# Tuning an antibody against a Bacillota response regulator

The target was a response regulator from a Bacillota bacterium.

Target sequence: MIRVLIADDYLPFRQVLKDFLETANPRLQVVVQASNGRDALNLLEKNPVDVALIDIRMPIMDGMELCRLIRKGWGQHIGIITYTGLNSPRLTAQALQTGADLHFVKPFELFALQSAVIKLGDSSKVAAVSVG

Starting antibody Fv, numbered sequentially along each chain: VH: QVQLQQSDAELVKPGASVKISCKASGYTFTEYNMHWAKQKPEQGLEWIGYINLLSDKTKYNEKFKGKATLTADKSSSTAYMQLNSLTSEDSAVYFCKRFDQAHWGQGTTLTVSS VL: DIQMTQSPASLSVSVGETVTITCRASENIESAIAWYQQKQGKSPQLLVYAASKLADGVPSRFSGSGSGTQYSLKINSLQSEDFGSYYCQHYLITPLTFGGGTRLEIK

Folding the sequences together gives this model.
């Protein structure tokens, strides 16, 4: 079981991602959802998560800040996939430099997202053991 | 080779129930969710729902809630769909399929006739 | 629910012609669309997924395209074995609805 957080302020797209991931693969479960980075952090402190899907553009606390704080608090124990609707090489580079493992630009292919979640979910558990 | 082998055609009376099986082989049964679809002649295909073969959780098209019940037996690598309170509108070919979209069962023809 | 409007419903063409089948989704489906071929009495066979990705073993005369709400399946240089029915299906969010189908008949 790979436990997923989705942080995205746009509820319709959060529901699309949750539905697709759970419809596509029996190992995937979206265990928490948040509409901003602050709520996401609060949920992460209370709920074990293996992979976080993070929209860069969110109110209160954006996805870049959330990514940075996840790395500060959980290191590599949580896989991070960021995404945005804005195709910007600068944003892509910034997301990866801030600690995202992968970055997607909308529209992205949903099976590619699923494969990334599985890969990071498996790697996060291995990295957690290695980092110790 | 991946194979989804469905049970034989059924001829039943209105009001009865039927249970269609889908036996999987050639892969790890719990690796994919099992989906089901209905096809009536000239009316095309309808998605019925799926079962998560790890957790046994199900999700149904609202149109089929109460009509279809999805179950599985992990020890036999077999998924099942039960159809209740049958009417002539349930006469169709029913398919199981993996979500990877590439592997379908051969179909099971259900005929509901007075 | 997302509706898939597929056209044409049927088409008669000769071997060697090029055929285009279209599906319009009632909402943006983010290229989460599959195309199937179904021969009479058989189960559907995947041709294309993710709008444009060819499934393994599918001849290169098949291609998919589109984005947003408009998608197409194209068959170049039609062969006699290509007759049958064709369906689109989105897989963005449940229910995973199909288009109404296109019956392709060889003239």
């Amino acid at each position: 079981m790979i436990r997923v957080l989705i942080a995205d302020d746009y509820l319709p797209f959060r529901q699309v991602l949750k539905d697709f991931l759970e419809t596509a693969n029996p190992r995937l479960q979206v265990v928490v959802q948040a509409s901003n980075g602050r709520d996401a952090l609060n949920l992460l402190e209370k709920n074990p998560v293996d992979v976080a899907l993070i929209d860069i553009r969110m109110p209160i606390m954006d996805g870049m800040e959330l990514c940075r704080l996840i790395r500060k608090g959980w290191g590599q124990h949580i896989g991070i996939i960021t995404y945005t609707g804005l195709n910007s090489p600068r944003l892509t580079a910034q997301a990866l430099q801030t600690g995202a493992d992968l970055h997607f630009v909308k529209p992205f292919e949903l099976f590619a997202l699923q494969s990334a979640v599985i890969k990071l979910g498996d790697s996060s558990k291995v990295a957690a053991v290695s980092v110790g | 080779q991946v194979q989804l082998q469905q049970s034989d055609a059924e001829l039943v009376k209105p009001g009865a129930s039927v249970k269609i099986s889908c036996k999987a082989s050639g892969y790890t049964f719990t690796e994919y969710n099992m989906h089901w679809a209905k096809q009536k002649p000239e009316q095309g295909l309808e998605w019925i729902g799926y079962i998560n073969l790890l957790s046994d959780k199900t999700k149904y098209n609202e149109k089929f809630k109460g009509k279809a019940t999805l179950t599985a037996d992990k020890s036999s690598s077999t998924a099942y769909m039960q159809l209740n309170s049958l009417t002539s509108e349930d006469s169709a070919v029913y398919f199981c399929k993996r979500f990877d979209q590439a592997h379908w069962g051969q179909g099971t023809t259900l005929t509901v006739s007075s | 629910d997302i509706q898939m409007t597929q056209s044409p419903a049927s088409l008669s063409v000769s071997v060697g012609e090029t055929v285009t089948i279209t599906c319009r989704a009632s909402e943006n489906i983010e290229s989460a669309i599959a195309w199937y071929q179904q021969k009479q009495g058989k189960s559907p066979q995947l041709l294309v997924y993710a709008a444009s990705k060819l499934a393994d073993g599918v001849p290169s005369r098949f291609s998919g395209s589109g984005s947003g709400t408009q998608y197409s399946l194209k068959i170049n240089s039609l062969q006699s074995e290509d007759f049958g029915s064709y369906y689109c299906q989105h897989y963005l969010i449940t229910p995973l609805t199909f288009g109404g189908g296109t019956r392709l008949e060889i003239k």

Every structure and binding change described here came from a computational prediction, not from an experiment.

## The heavy-chain rim and light CDR3

The first variant was heavy T30->D / heavy K57->D. Heavy T30, in CDR1, only grazed target P26, and heavy K57, in CDR2, had no consistent contact. With this pair, the antibody ended up binding far worse in the prediction.

The model could not place the variant on the target with confidence, and the old contacts offered little explanation. Both mutations added negative charge to a chain facing the target's acidic D19 and E22, so repulsion was one possibility. The starting design remained the incumbent.

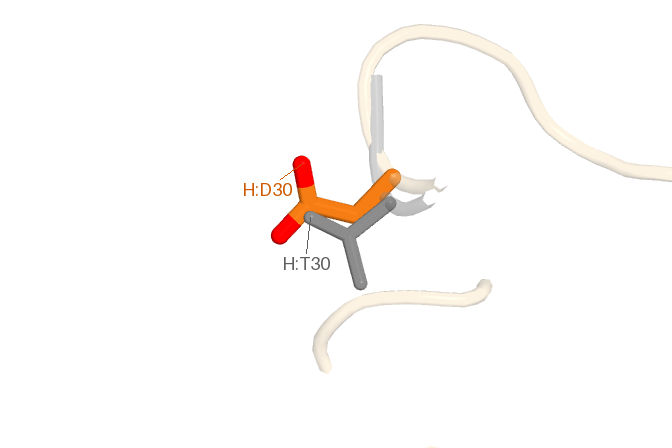
Heavy T30->D, with no target residue near enough to draw; close-ups show old side chains in gray, new ones in orange and target residues in blue. Only one of the repeated predictions is pictured each time, with dashes for its possible hydrogen bonds; the discussion ignores those that don't recur across predictions.

Next came light Y91->R / light T94->V, both in CDR3. Light Y91 rested against target F20 and F111. Light T94 packed against target D19 and hydrogen-bonded to it through both backbone and side chain. When the pair was tried, modelled binding dropped sharply.

No reliable pose emerged. Arginine would bring a charge to a greasy patch, while valine keeps threonine's shape but lacks its hydroxyl. Either could have done the damage.

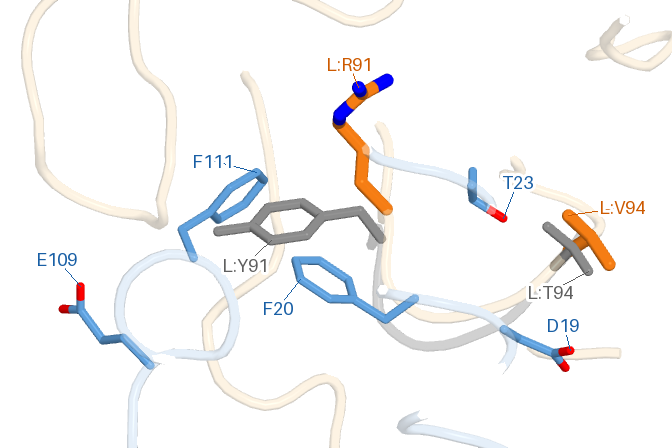
Light Y91->R / light T94->V, with target D19, F20, T23, E109 and F111.

Heavy T30->L / light Y91->W put larger hydrophobic side chains at the fringe near target P26 and at the contact with target F20 and F111. Predicted binding by this variant trailed the incumbent's by a wide margin.

Its position on the target was uncertain. Tryptophan often suits phenylalanine neighbors, but its double ring may not have fit the space that tyrosine occupied. The leucine could not be ruled out as the cause.

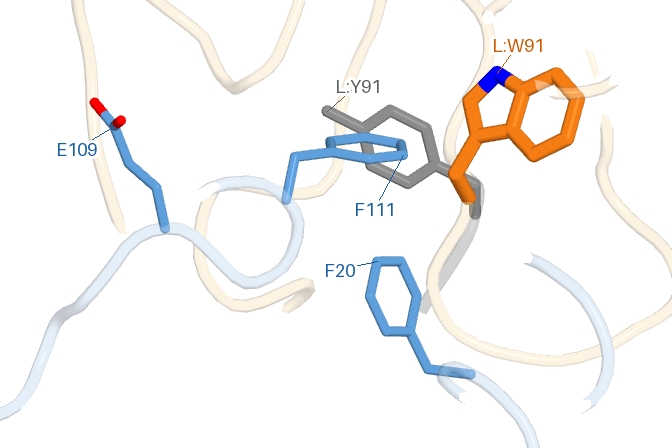
Light Y91->W, with target F20, E109 and F111.

Light T94->K stood alone, offering a positive charge in place of the threonine that hydrogen-bonded to target D19. With the lysine present, the antibody's hold was predicted to loosen greatly.

The model found no convincing pose. A lysine near an aspartate can form a salt bridge, but it needs room to do so. As with valine, this mutation removed a short hydroxyl-bearing side chain that appeared well matched to target D19, which already had a charged partner in heavy K59.

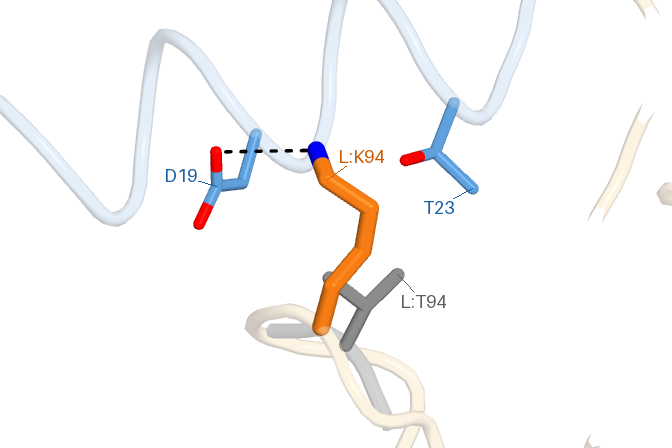
Light T94->K, with target D19 and T23.

## Heavy CDR1, heavy CDR2 and light CDR1

Heavy Y50->Q / heavy N52->Q changed neighboring positions in CDR2. Heavy Y50 lay against target T23, while heavy N52 packed on target P26 and hydrogen-bonded to its backbone. Given these glutamines, the model expected greatly diminished binding.

The complex could not be modelled confidently. Glutamine lacks tyrosine's flat packing surface, and it carries its amide one carbon farther out than asparagine does. A backbone partner has little freedom to adjust to that extra reach, so both mutations were plausible culprits.

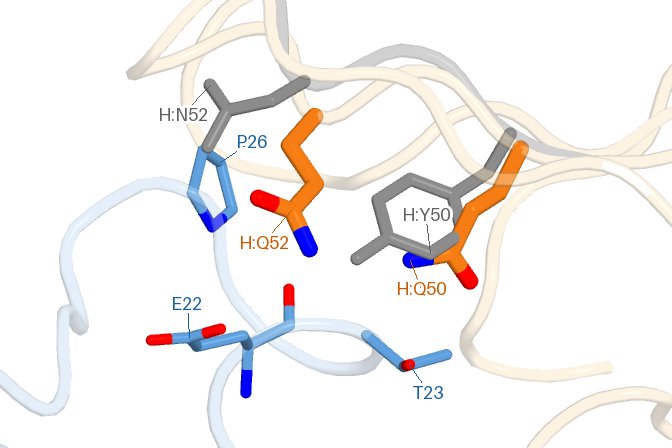
Heavy Y50->Q / heavy N52->Q, laid onto the earlier design's pose, with target E22, T23 and P26.

Heavy K57->Y / light E30->Y placed aromatic rings at the edges of the site. Heavy K57 had no steady partner, and light E30, in CDR1, just brushed target P107. As for this variant, its computed binding came out far weaker.

There was no trustworthy pose, and such sparse original contacts did not explain the loss. Both variants that removed heavy K57 had now fared badly, hinting that its charge mattered, though each had carried a second mutation.

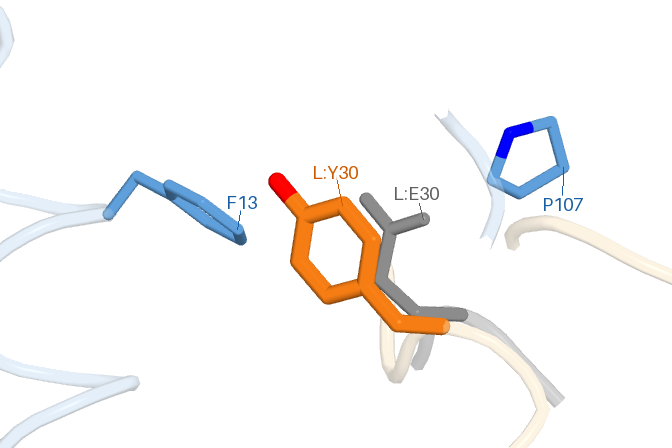
Light E30->Y, with target F13 and P107.

Heavy N33->W replaced a CDR1 asparagine that hydrogen-bonded to the backbone of target E22 and T23 and packed against target P26. Once tryptophan was tried there, binding fell steeply, according to the model.

Again, the antibody could not be placed with confidence. Target E22 and T23 sit near the end of a helix, where backbone carbonyls tend to be available to a small hydrogen-bond donor. A bulky indole probably could neither fit there nor reproduce the amide's bonds.

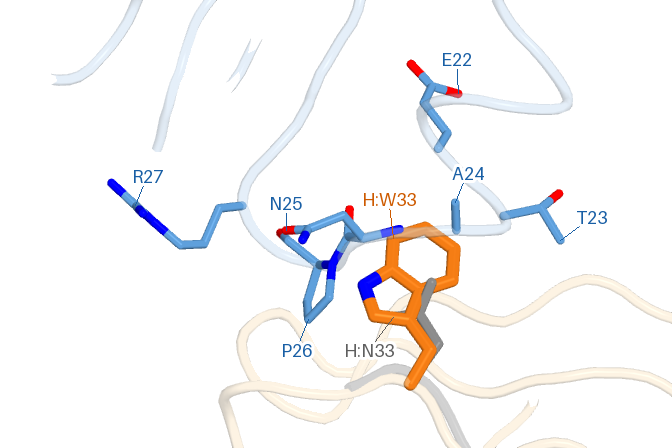
Heavy N33->W, laid onto the earlier design's pose, with target E22, T23, A24, N25, P26 and R27.

## In and around the CDR3 loops

Heavy A102->P altered a CDR3 residue with no regular contact with the target. Predicted binding by this variant surpassed that of the incumbent.

The proline made no steady contact either, so direct interactions did not account for the gain. Proline restricts the backbone, and it may have held the short loop in a useful shape. This variant became the incumbent, and heavy P102 was carried forward.

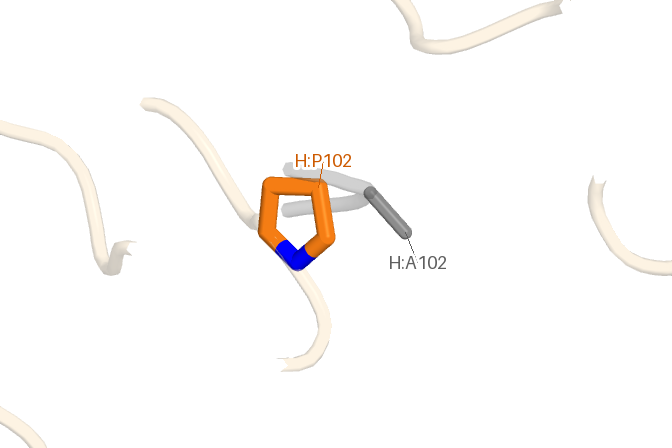
Heavy A102->P, with no target residue near enough to draw.

Light T94->I returned to the threonine that packed against and hydrogen-bonded to target D19. With isoleucine in place, the modelled hold on the target loosened severely.

No dependable pose was found. Isoleucine shares threonine's branching, but its side chain cannot hydrogen-bond to a carboxylate. Valine, lysine and isoleucine differed in size and charge, yet all lacked the hydroxyl, making its loss the simplest shared explanation.

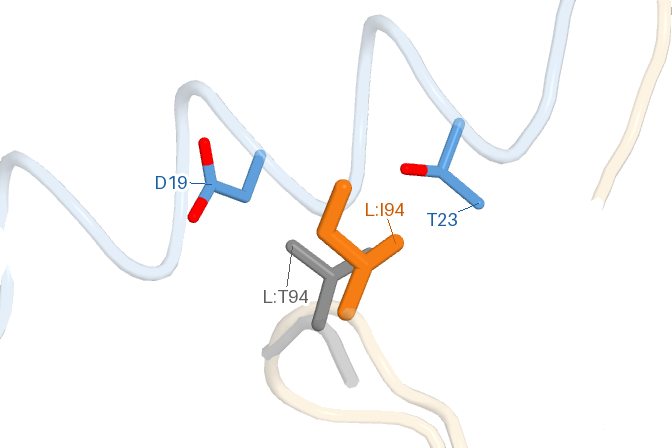
Light T94->I, with target D19 and T23.

Heavy S55->T / heavy D100->S paired a CDR2 mutation with one in CDR3. Heavy S55 had no consistent contact, whereas heavy D100 hydrogen-bonded to target Q114. Given both, the model expected improved binding.

Heavy T55 lightly touched target M1, and heavy S100 formed a hydrogen bond to the backbone of target A24 in place of the one to Q114. A small, neutral hydroxyl may have suited this helix end better than a carboxylate, and threonine's methyl offered a little more packing surface. Neither mutation could be credited alone, and both were kept in the new incumbent.

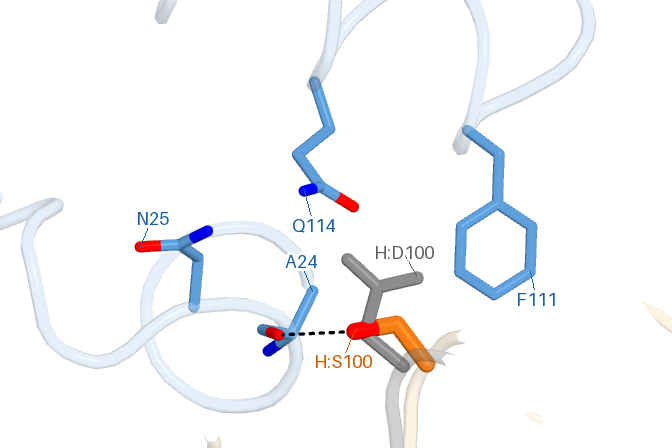
Heavy D100->S, with target A24, N25, F111 and Q114.

## The central contacts and their flanks

Heavy N33->F / heavy Y50->F changed the asparagine bonded to the backbone of target E22 and T23, along with the tyrosine resting on T23. With these phenylalanines, the antibody ended up with much worse predicted binding.

The pose was again unreliable. Like tryptophan before it, phenylalanine at heavy 33 replaced a compact amide with a large ring, which could have been enough to explain the result. Whether heavy Y50 needed its hydroxyl remained open.

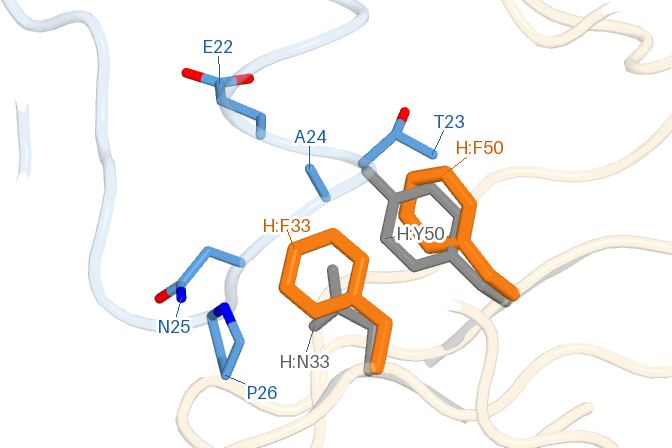
Heavy N33->F / heavy Y50->F, laid onto the earlier design's pose, with target E22, T23, A24, N25 and P26.

Light E30->M exchanged the glutamate that skimmed target P107 for an uncharged side chain of similar length. When this was tried, binding rose in the model.

Light M30 packed against target F13. Elsewhere, heavy K57 came close to the like-charged target K18, which did not cancel the gain. Flexible, nonpolar methionine likely made a better neighbor for a phenylalanine ring than glutamate had. The earlier tyrosine here may have been too bulky or undone by its partner mutation. Light M30 joined the incumbent.

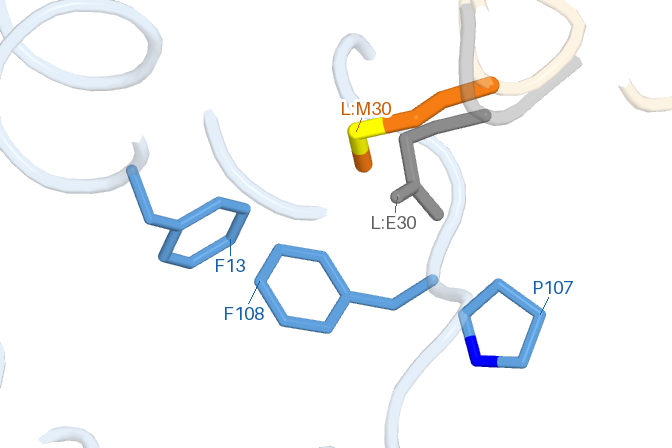
Light E30->M, with target F13, P107 and F108.

Heavy F99->Y added a hydroxyl to a CDR3 ring that lay against target T23, A24 and F111. Computed binding by this variant resembled that of the incumbent.

The tyrosine kept the same partners. Heavy S100 gained packing against target A24 and F111, and light T94 against target T23, without a clear net benefit. The site apparently had room for the hydroxyl but little use for it, and heavy F99 stayed.

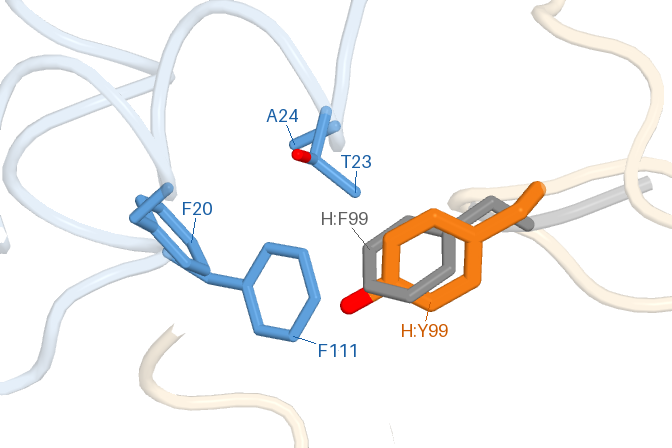
Heavy F99->Y, with target F20, T23, A24 and F111.

Light Y91->F made the opposite exchange, removing the hydroxyl from the ring that packed against target F20 and F111. With this mutation present, the antibody's hold was predicted to loosen dramatically.

Light F91 still touched target F111 but no longer F20, while light M30 picked up target L110. Farther away, heavy L54 lost a contact it had acquired with target M1. Heavy K57 moved away from target K18 and lost a salt bridge it had formed with target E22.

Such scattered changes suggested that the whole antibody had shifted. Together with the arginine and tryptophan variants, this implied that tyrosine's exact shape and polarity helped seat the interface. Light Y91 was retained.

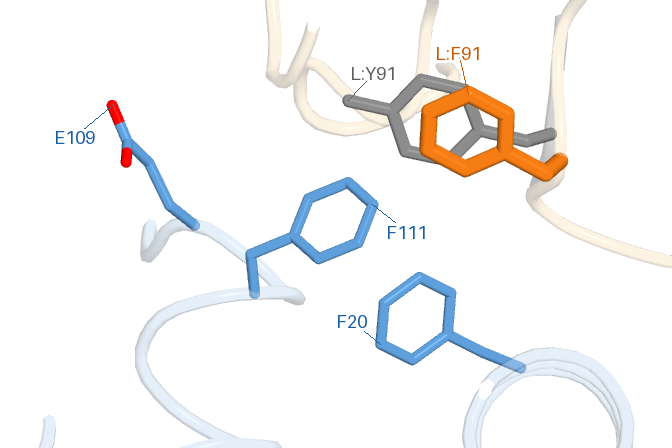
Light Y91->F, with target F20, E109 and F111.

Heavy F99->L swapped the ring touching target T23, A24 and F111 for a smaller, branched side chain. Given the leucine, the model expected essentially unaltered binding.

Heavy L99 reached only target T23, but heavy S100 now packed against target F111, and light T94 against target T23. Heavy S100 lost its bond to target A24, heavy L54 left target M1, and heavy K57 drew away from target K18. Neighbors seemed able to compensate, so this position did not appear to require a ring. The incumbent was unchanged.

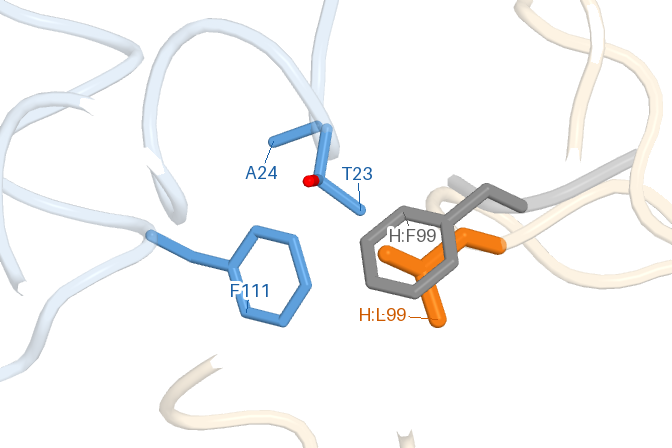
Heavy F99->L, with target T23, A24 and F111.

Heavy N33->S / heavy T55->S shortened the asparagine that bonded to the backbone of target E22 and T23 and packed on P26. It also restored serine where the threonine had by then settled against target M1. As for this pair, predicted binding ended up far worse.

Heavy S33 kept only the bond to target T23, and heavy S55 had no steady contact. Heavy S100 traded its bond to target A24 for packing on F111, while heavy L54 and K57 left target M1 and K18, respectively. Those secondary shifts had also appeared with heavy F99->L at no evident cost, which pointed toward the mutated sites themselves. Serine was probably too short to do asparagine's job, although losing heavy T55 may have contributed.

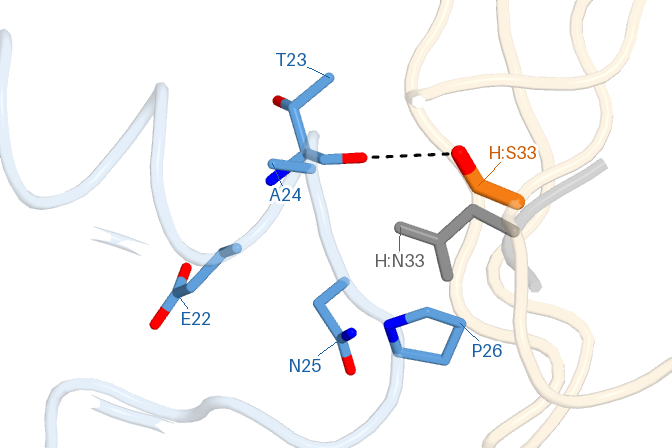
Heavy N33->S, with target E22, T23, A24, N25 and P26.

## What the target wants from a binder

The best design carried heavy S55->T / heavy D100->S / heavy A102->P / light E30->M. It had a confidently modelled interface and was predicted to bind far better than the starting antibody.

Final sequence: VH: QVQLQQSDAELVKPGASVKISCKASGYTFTEYNMHWAKQKPEQGLEWIGYINLLTDKTKYNEKFKGKATLTADKSSSTAYMQLNSLTSEDSAVYFCKRFSQPHWGQGTTLTVSS VL: DIQMTQSPASLSVSVGETVTITCRASENIMSAIAWYQQKQGKSPQLLVYAASKLADGVPSRFSGSGSGTQYSLKINSLQSEDFGSYYCQHYLITPLTFGGGTRLEIK

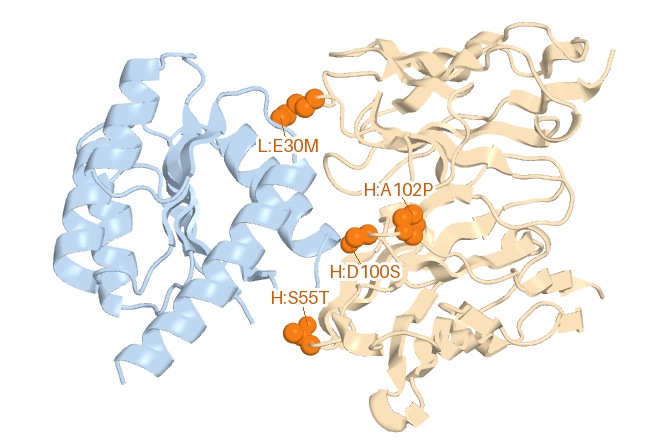
The whole final complex, with the target in pale blue, the antibody in pale orange and the side chains that differ from the start as orange spheres.

The predictions favored compact, well-placed polar groups along the target's D19 to P26 stretch. These were a threonine at light 94 for target D19 and an asparagine at heavy 33 for the backbone of target E22 and T23. Heavy Y50 and N52 also looked worth preserving, though they were never changed singly. Around this core, the final model had salt bridges from heavy K59 to target D19, heavy K57 to target E22, and light K53 to target E109.

On the hydrophobic surface, the predictions favored tyrosine specifically at light 91, against target F20 and F111, while heavy 99 accepted phenylalanine, tyrosine or leucine. Light L92 and I93 covered target V16, and heavy L54 lay against target M1, P26 and R27. The modelled gains came from methionine at light 30 beside target F13, proline at heavy 102, and the combination of threonine at heavy 55 with serine at heavy 100.

The predictions argued against large rings at heavy 33, against removing the hydroxyl at light 91 or 94 and, more tentatively, against giving up the lysine at heavy 57. Overall, they favored leaving the closely fitted core intact and making modest changes around it.